# Residue replacements in a minibinder against a bacterial HD domain-containing protein

The target was an HD domain-containing protein from bacteria.

Target sequence: MPTLEDAIALAVAAHKGQKDKVGLPYILHPLRVMFRCGDDVERVVAVLHDVVEDTTTTLDELRKQGYAKEIVDAVDAITQRGGESKEDYMQRLVRNSIARRVKLADLEDNMDLRRLPEITERDRARLNRYIKAWQKLKGIEP

Starting binder sequence: GDDSDDLDDEEDAANEDIVFPALKKIHDAVKSGKMTKAEQAEAHLYYTNKYGGRVFVEAYARLQRELAQ

Structure prediction before any mutation:
């Protein structure tokens, strides 16, 4: 069974060379999201949450490496799909409690303004969408 | 979730239409010997960093589906 260290190594390798909006290594985002999580299942999902969405790593590759079904299902649920409406994506998130909790941490990292050199009009629109998504997911919590 | 506009599907769809033909040309160049695998990897990273990973992955998956026909 892959460990948290194995998942971190996979994410580092998959994101190698990718940059964020300010030119820093992209891997720092999944790591920050991971550190927001409260247990190792969530940490594994968090550090892997963009590997299927943003790299050529596939869900089948995760299965072949021995990741448990609950981890693969949560990564699947948090992975936005091409052609999928925002409502359908939100429905998949709300049906998977691990994915929902990781997505809340993801949105919180994305809303950390300190990493932006300035807030452009495009940033403002994006941040407003993140706020709405966060409120929807938080409001579903028991 | 990343800093790319993961909730802006209209711009992502337009960018996919830019990236897909570029990936097809890269594939053809590698196949014909005009480009090495290392050059292909650098080109893939260029498009990933310019347009975002999600756009790249969707364009890449589209190309793989076309090649499988």
């Amino acid at each position: 069974m892959p460990t948290l260290e194995d998942a971190i190594a996979l994410a580092v390798a998959a994101h190698k060379g990718q940059k964020d909006k300010v030119g820093l290594p992209y891997i720092l985002h999944p790591l920050r999201v991971m550190f927001r999580c409260g247990d190792d299942v969530e940490r594994v999902v968090a550090v892997l949450h963009d590997v299927v969405e943003d790299t050529t790593t596939t869900l089948d590759e995760l299965r072949k490496q021995g990741y448990a079904k609950e981890i693969v299902d949560a990564v699947d649920a948090i992975t936005q799909r091409g052609g999928e409406s925002k409502e359908d994506y939100m429905q998949r998130l709300v049906r998977n409690s691990i994915a929902r909790r990781v997505k809340l941490a993801d949105l919180e990292d994305n809303m950390d303004l300190r990493r932006l050199p300035e807030i452009t009009e495009r940033d403002r629109a994006r941040l407003n969408r993140y706020i709405k998504a966060w409120q929807k997911l938080k409001g579903i919590e028991p | 979730g990343d800093d790319s506009d993961d909730l802006d599907d209209e711009e992502d769809a337009a960018n996919e239409d830019i990236v897909f033909p570029a990936l097809k040309k890269i594939h053809d160049a590698v196949k014909s010997g005009k480009m090495t695998k290392a050059e292909q990897a650098e080109a893939h990273l260029y498009y990933t960093n310019k347009y975002g990973g999600r756009v790249f992955v969707e364009a890449y998956a589209r190309l793989q589906r076309e090649l499988a026909q």

All structures and binding effects described here were computed and would need experimental confirmation.

## N to L at position 49 and V to L at position 57

The model suggested that N to L at position 49 and V to L at position 57 left affinity far lower than in the starting design, which remained the baseline. Binder N49, in helix 2, had hydrogen bonded to the backbone of target G17 and K19, while V57, in helix 3, had rested against target E53, D54 and T55. The variant could not be placed reliably on the target. A leucine side chain cannot form hydrogen bonds, which may have mattered at position 49, but the effects of the replacements could not be separated.

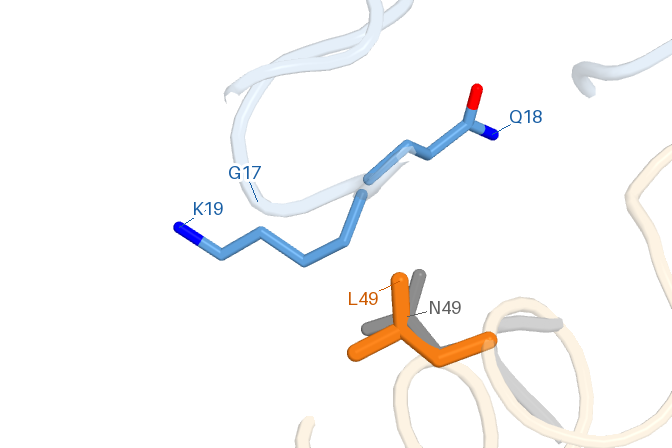
N to L at position 49, overlaid on the baseline pose, with the old side chain in gray, the new one in orange and target G17, Q18 and K19 in blue. Throughout, dashed lines are the polar contacts of just the one model drawn; the text counts only contacts that most of the models share.

## D to W at position 8 and T to L at position 48

For the binder carrying D to W at position 8 and T to L at position 48, predicted association was strongly disfavored relative to the baseline. Binder loop residue D8 had formed a salt bridge with target R122, and T48, in helix 2, had lain against target Q18. No dependable pose emerged for the variant. Either the lost charge or the added hydrophobic bulk beside polar residues could have been responsible, and neither replacement was kept.

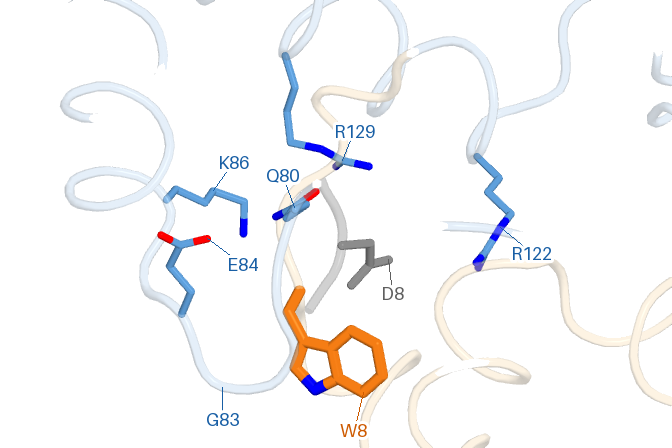
D to W at position 8, overlaid on the baseline pose, with target residues including K86, R122 and R129.

## A to R at position 61

With A to R at position 61, the modelled hold of the binder on the target tightened greatly. The alanine, in helix 3, had made no consistent contact, whereas arginine hydrogen bonded to the backbone of target V52, T55 and T57. Its long side chain ends in a group rich in hydrogen bond donors, which probably allowed it to engage backbone carbonyls beyond the reach of alanine. This variant became the baseline.

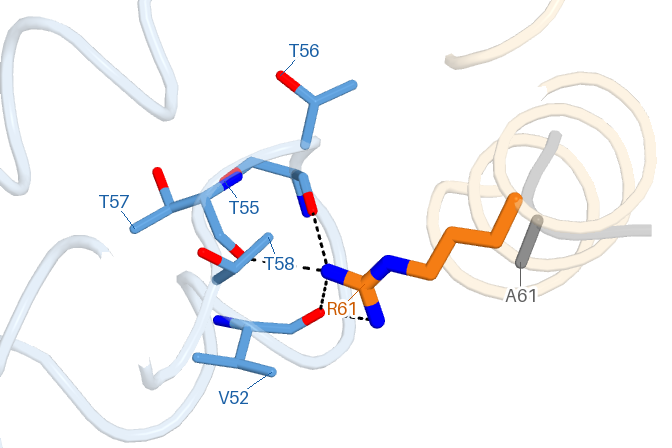
A to R at position 61, with target V52, T55, T56, T57 and T58.

## F to Q at position 56

After F to Q at position 56, the binder was predicted to bind the target less readily. In the baseline, this helix 3 phenylalanine packed against target T56. Glutamine made no lasting contact, and the hydrogen bond from binder E58 to the backbone of target G82 also disappeared. The ring may therefore have helped to seat the helix as well as covering the threonine. Phenylalanine was retained.

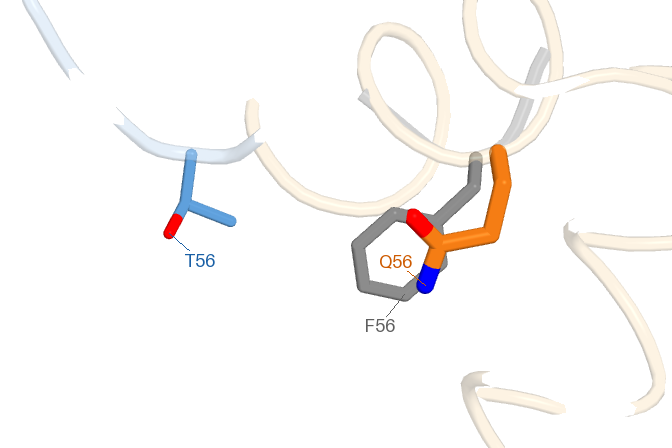
F to Q at position 56, with target T56.

## D to N at position 3 and F to I at position 56

For the variant with D to N at position 3 and F to I at position 56, computed binding deteriorated sharply. Binder loop residue D3 had contacted target K21 and made a backbone hydrogen bond to target R129, but asparagine only grazed target Q80. Isoleucine did not maintain the packing against target T56. Binder E58 and R61 also lost their hydrogen bonds to the backbone of target G82 and T55, respectively. Hydrophobicity alone seemed insufficient to preserve the contact at position 56, although either replacement could have driven the decline. Both were discarded.

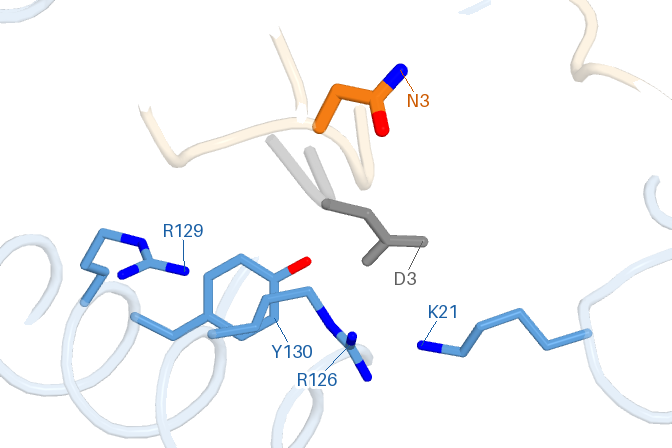
D to N at position 3, with target K21, R126, R129 and Y130.

## V to N at position 57

On the computed evidence, V to N at position 57 was a loss for binding. Valine had packed against target D54 and T55, whereas asparagine hydrogen bonded to the backbone of target V52, E53 and T55. Binder D3 and D6 also gained contacts with target D20 and K21, respectively. These additions did not explain the result. Possibly the new bonds failed to repay the lost packing and the cost of stripping water from an amide. The baseline was unchanged.

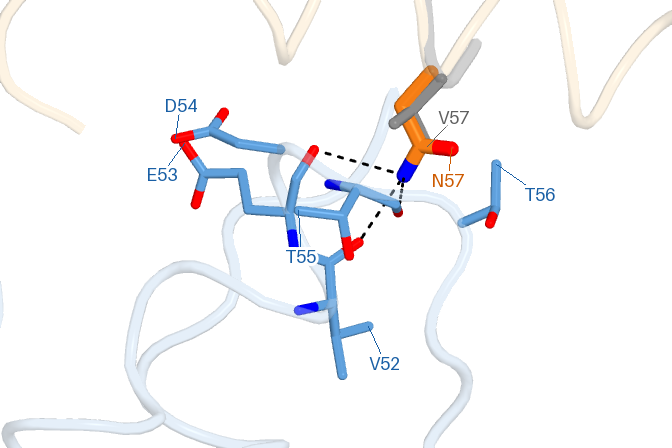
V to N at position 57, with target V52 through T56.

## D to M at position 3

The model suggested that D to M at position 3 left affinity about where it was. The aspartate's contacts with target K21 and R129 gave way to methionine packing against target Q18, Y26 and D54. This change of partners suggested that the binder's N-terminal loop could adopt different arrangements of similar value. The replacement was not carried forward.

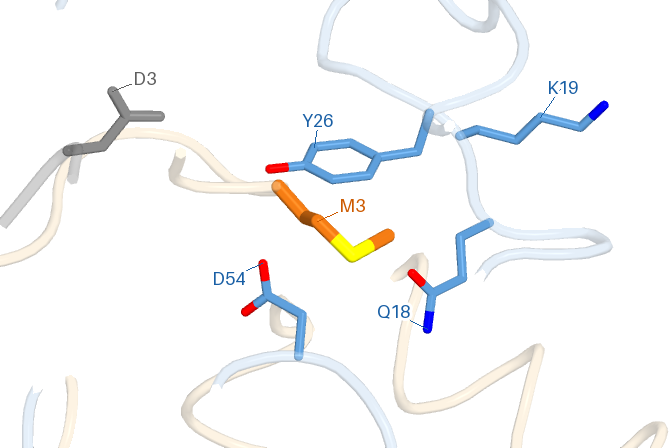
D to M at position 3, with the earlier binder overlaid on the new pose and target Q18, K19, Y26 and D54 shown.

## F to T at position 56

For the binder carrying F to T at position 56, modelled association was disfavored relative to the baseline. The small threonine side chain made no stable contact where phenylalanine had met target T56. Glutamine and isoleucine had lost the same contact, so the size and flat surface of the ring were probably what suited this site. Phenylalanine again stayed.

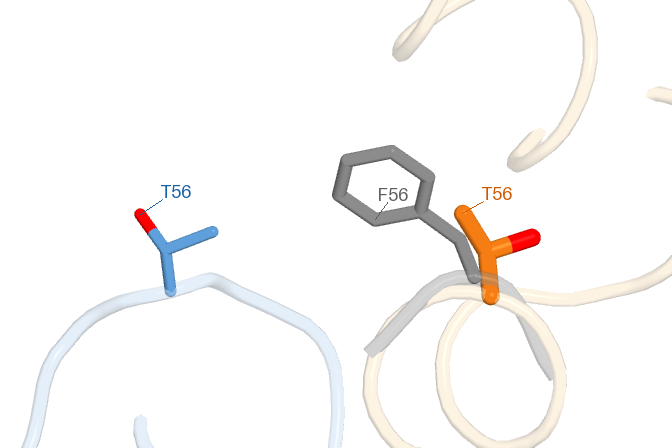
F to T at position 56, with target T56.

## L to R at position 45

With L to R at position 45, the predicted hold on the target loosened considerably. Leucine, in helix 2, had fitted against target loop residues G17 and Q18, while arginine merely brushed target K16 and G17. Glycine leaves the backbone exposed for close packing, which a compact hydrophobic side chain probably exploited better than a long, charged one. The baseline kept its leucine.

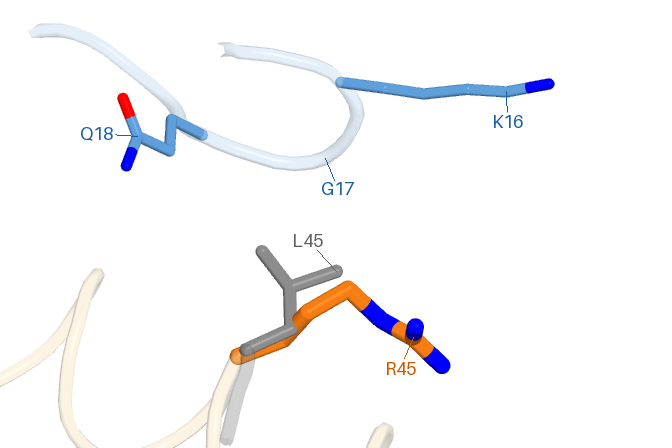
L to R at position 45, with target K16, G17 and Q18.

## G to Y at position 1 and R to I at position 61

Given G to Y at position 1 and R to I at position 61, the binder was expected to bind far less readily. In the baseline, binder G1 made backbone hydrogen bonds to target H29, D50 and D106, and R61 bonded to the backbone of target V52, T55 and T57. The variant's placement was too uncertain to assign contacts. Isoleucine could not have supplied the arginine's hydrogen bonds, but a bulky tyrosine at the terminus may also have interfered. Neither was adopted.

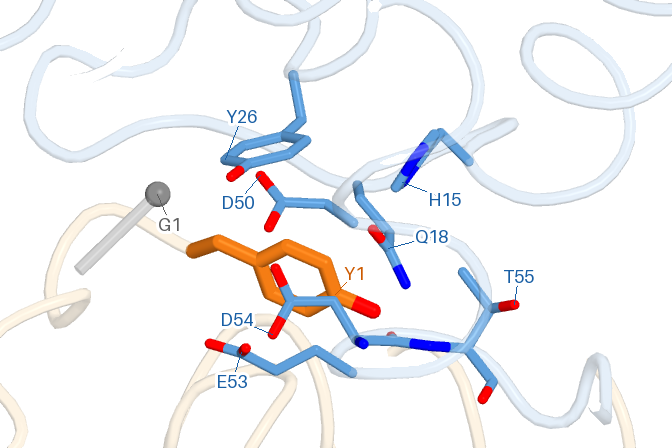
G to Y at position 1, overlaid on the baseline pose, with target residues including H15, Y26, D50 and D54.

## D to T at position 8 and E to F at position 58

For the variant with D to T at position 8 and E to F at position 58, predicted binding improved. Position 8 gave up its salt bridge with target R122 for a marginal contact with target K86. In helix 3, the glutamate's hydrogen bond to the backbone of target G82 was exchanged for phenylalanine packing across target Q80, R81 and G82. Binder D9 gained a hydrogen bond to the backbone of target K86 and binder D12 a salt bridge with that lysine, while binder R54 lost its hydrogen bond to target Q80.

The broad contact between ring and loop was a plausible source of the gain, but so was the rearrangement around target K86. Both replacements entered the baseline.

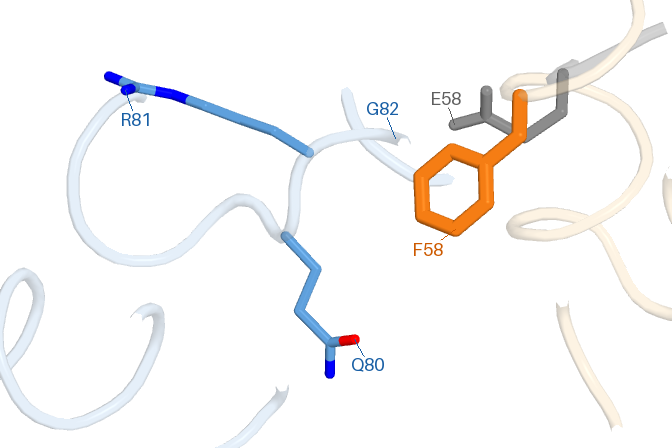
E to F at position 58, with target Q80, R81 and G82.

## D to Y at position 2 and R to Y at position 61

As modelled, D to Y at position 2 with R to Y at position 61 was a large loss for binding. Binder D2 had lain against target Y26 and made a backbone hydrogen bond to it, and R61 had bonded to the backbone of target V52, T55 and T57. No trustworthy pose was obtained, and the baseline stood. The result agreed with an important role for the arginine, although here too its removal was accompanied by an N-terminal replacement.

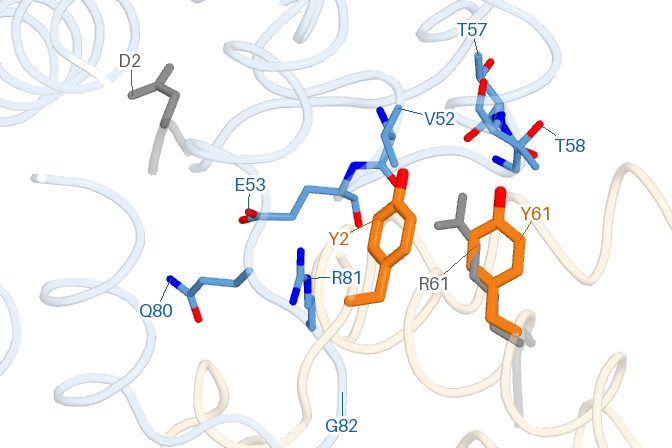
D to Y at position 2 and R to Y at position 61, overlaid on the baseline pose, with target residues including V52, T57 and Q80.

## R to K at position 54 and V to T at position 57

The model suggested that R to K at position 54 and V to T at position 57 left affinity higher than before. Lysine, in helix 3, preserved the arginine's packing against target E53 and Q80 and its backbone hydrogen bond to target D54. It lost the salt bridge with target E53, gained a hydrogen bond to target Q80, and remained near the like charge of target K86. Threonine kept the valine's packing against target E53, D54 and T55 while adding a hydrogen bond to the backbone of E53.

Threonine resembles valine in shape, which may explain why it added a polar contact without sacrificing packing as asparagine had. Neither replacement was tested alone, and both passed into the baseline.

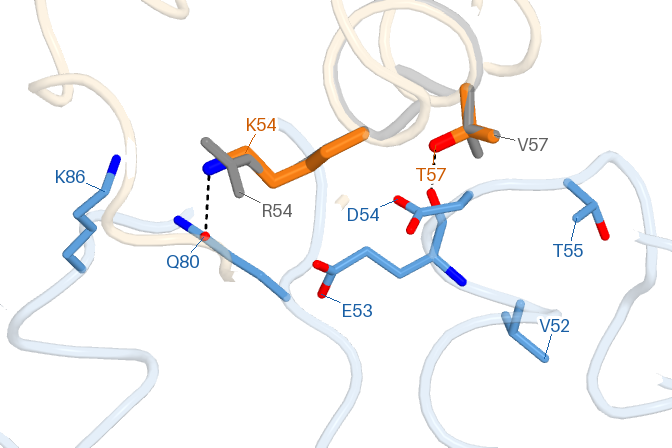
R to K at position 54 and V to T at position 57, with target V52 through T55, Q80 and K86.

## D to E at position 2 and F to E at position 58

For the binder carrying D to E at position 2 and F to E at position 58, computed association was disfavored relative to the baseline. Position 2 lost its backbone hydrogen bonds to target Y26 and N110 and lay near the like charge of target E53. Glutamate at position 58 contacted target G82 and bonded to its backbone, but no longer covered target Q80 and R81. Binder D5 and D6 gained contacts with target R126 and R122, respectively, while binder D6, L7 and D9 lost contacts with target R129, K86 and S85. Repulsion and reduced packing could both have contributed, and the variant was set aside.

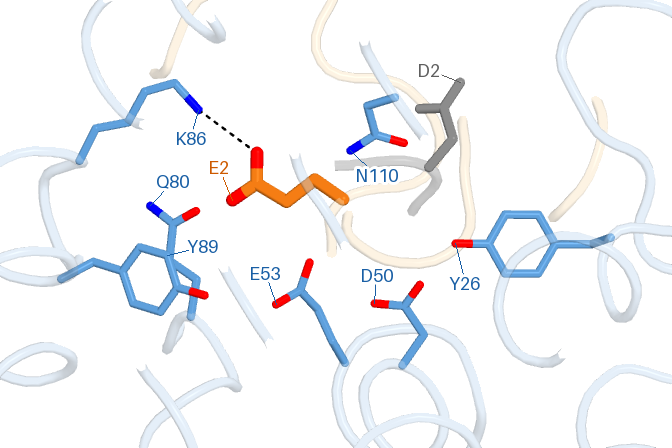
D to E at position 2, with target residues including Y26, E53 and N110.

## L to R at position 45 and K to I at position 54

With L to R at position 45 and K to I at position 54, the predicted hold loosened greatly. Arginine touched target G17 but lacked the leucine's contact with target Q18. Isoleucine retained the lysine's packing and backbone hydrogen bond, but not its hydrogen bond to target Q80. The binder's N-terminal loop also shifted, losing backbone bonds to target Y26, R129 and K86, gaining contacts with target R122 and R126, and bringing binder D6 near the like charge of target D123. Since the position 45 replacement had been very unfavorable alone, it may have accounted for much of the decline. Neither replacement was kept.

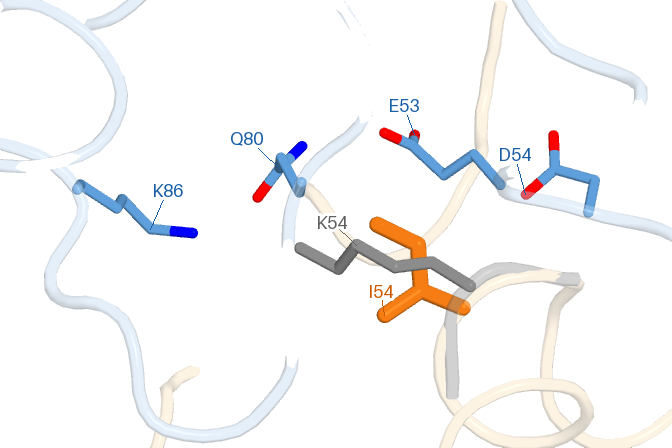
K to I at position 54, with target E53, D54, Q80 and K86.

## N to D at position 49

After N to D at position 49, the binder was predicted to bind less readily. Asparagine had hydrogen bonded to the backbone of target G17 and K19 and packed against K19, whereas aspartate scarcely reached that lysine. The side chains are similar in size, but aspartate lacks the amide that donates hydrogen bonds to backbone carbonyls. That ability apparently mattered more than a negative charge near lysine, and asparagine was retained.

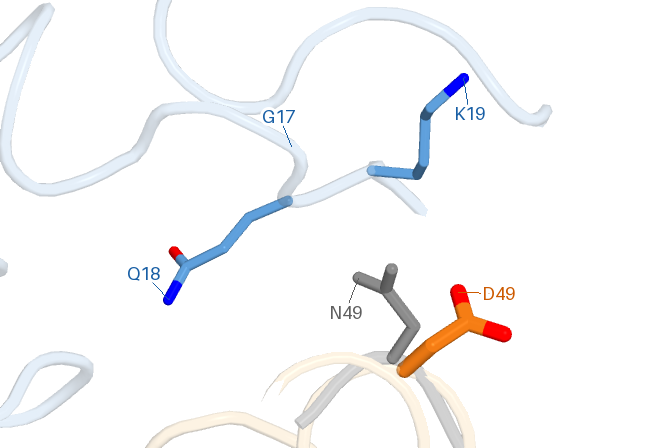
N to D at position 49, with target G17, Q18 and K19.

## The best-ranked design and what the predictions favored

The best design ranked far above the start in predicted binding. It carried D to T at position 8, R to K at position 54, V to T at position 57, E to F at position 58 and A to R at position 61, and its interface was modelled with confidence.

Final binder sequence: GDDSDDLTDEEDAANEDIVFPALKKIHDAVKSGKMTKAEQAEAHLYYTNKYGGKVFTFAYRRLQRELAQ

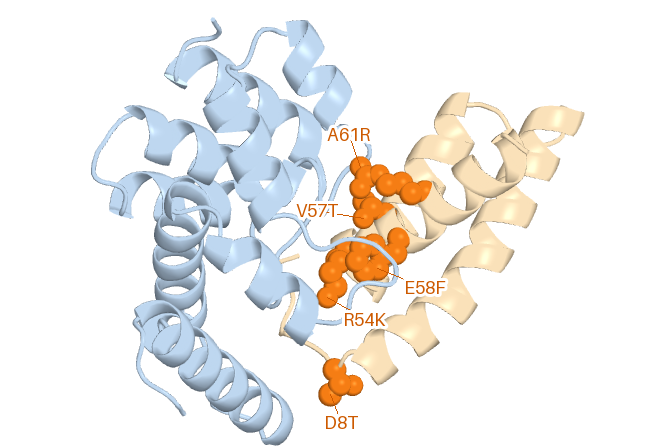
The final complex, with the target in pale blue, the binder in pale orange and the side chains that differ from the start as orange spheres.

The predictions favored an acidic N-terminal region facing the target's basic residues, with binder D6 paired with target K21 and R126, D9 and D12 with target K86, and E11 with target R122. Not every acid was needed, since position 3 tolerated methionine and the best design had threonine at position 8. In helix 2, binder L45, T48 and N49 met the target loop from G17 to K19, where the preference was for hydrophobic packing at position 45 and a neutral hydrogen bond donor at position 49.

Helix 3 engaged target V52 through T57 and Q80 through G82. Its clearest preference was for arginine at position 61, a long donor able to reach the target backbone. Phenylalanine was favored at position 56, and binder Y60 packed against target T56 but was never varied. Lysine at position 54, threonine at position 57 and phenylalanine at position 58 were favored within paired replacements.

The predictions argued against arginine at position 45, aspartate at position 49, smaller nonaromatic residues at position 56, asparagine at position 57 and, on paired evidence, isoleucine or tyrosine at position 61. Overall, they favored side chains that hydrogen bonded to the target's exposed backbone while preserving close packing.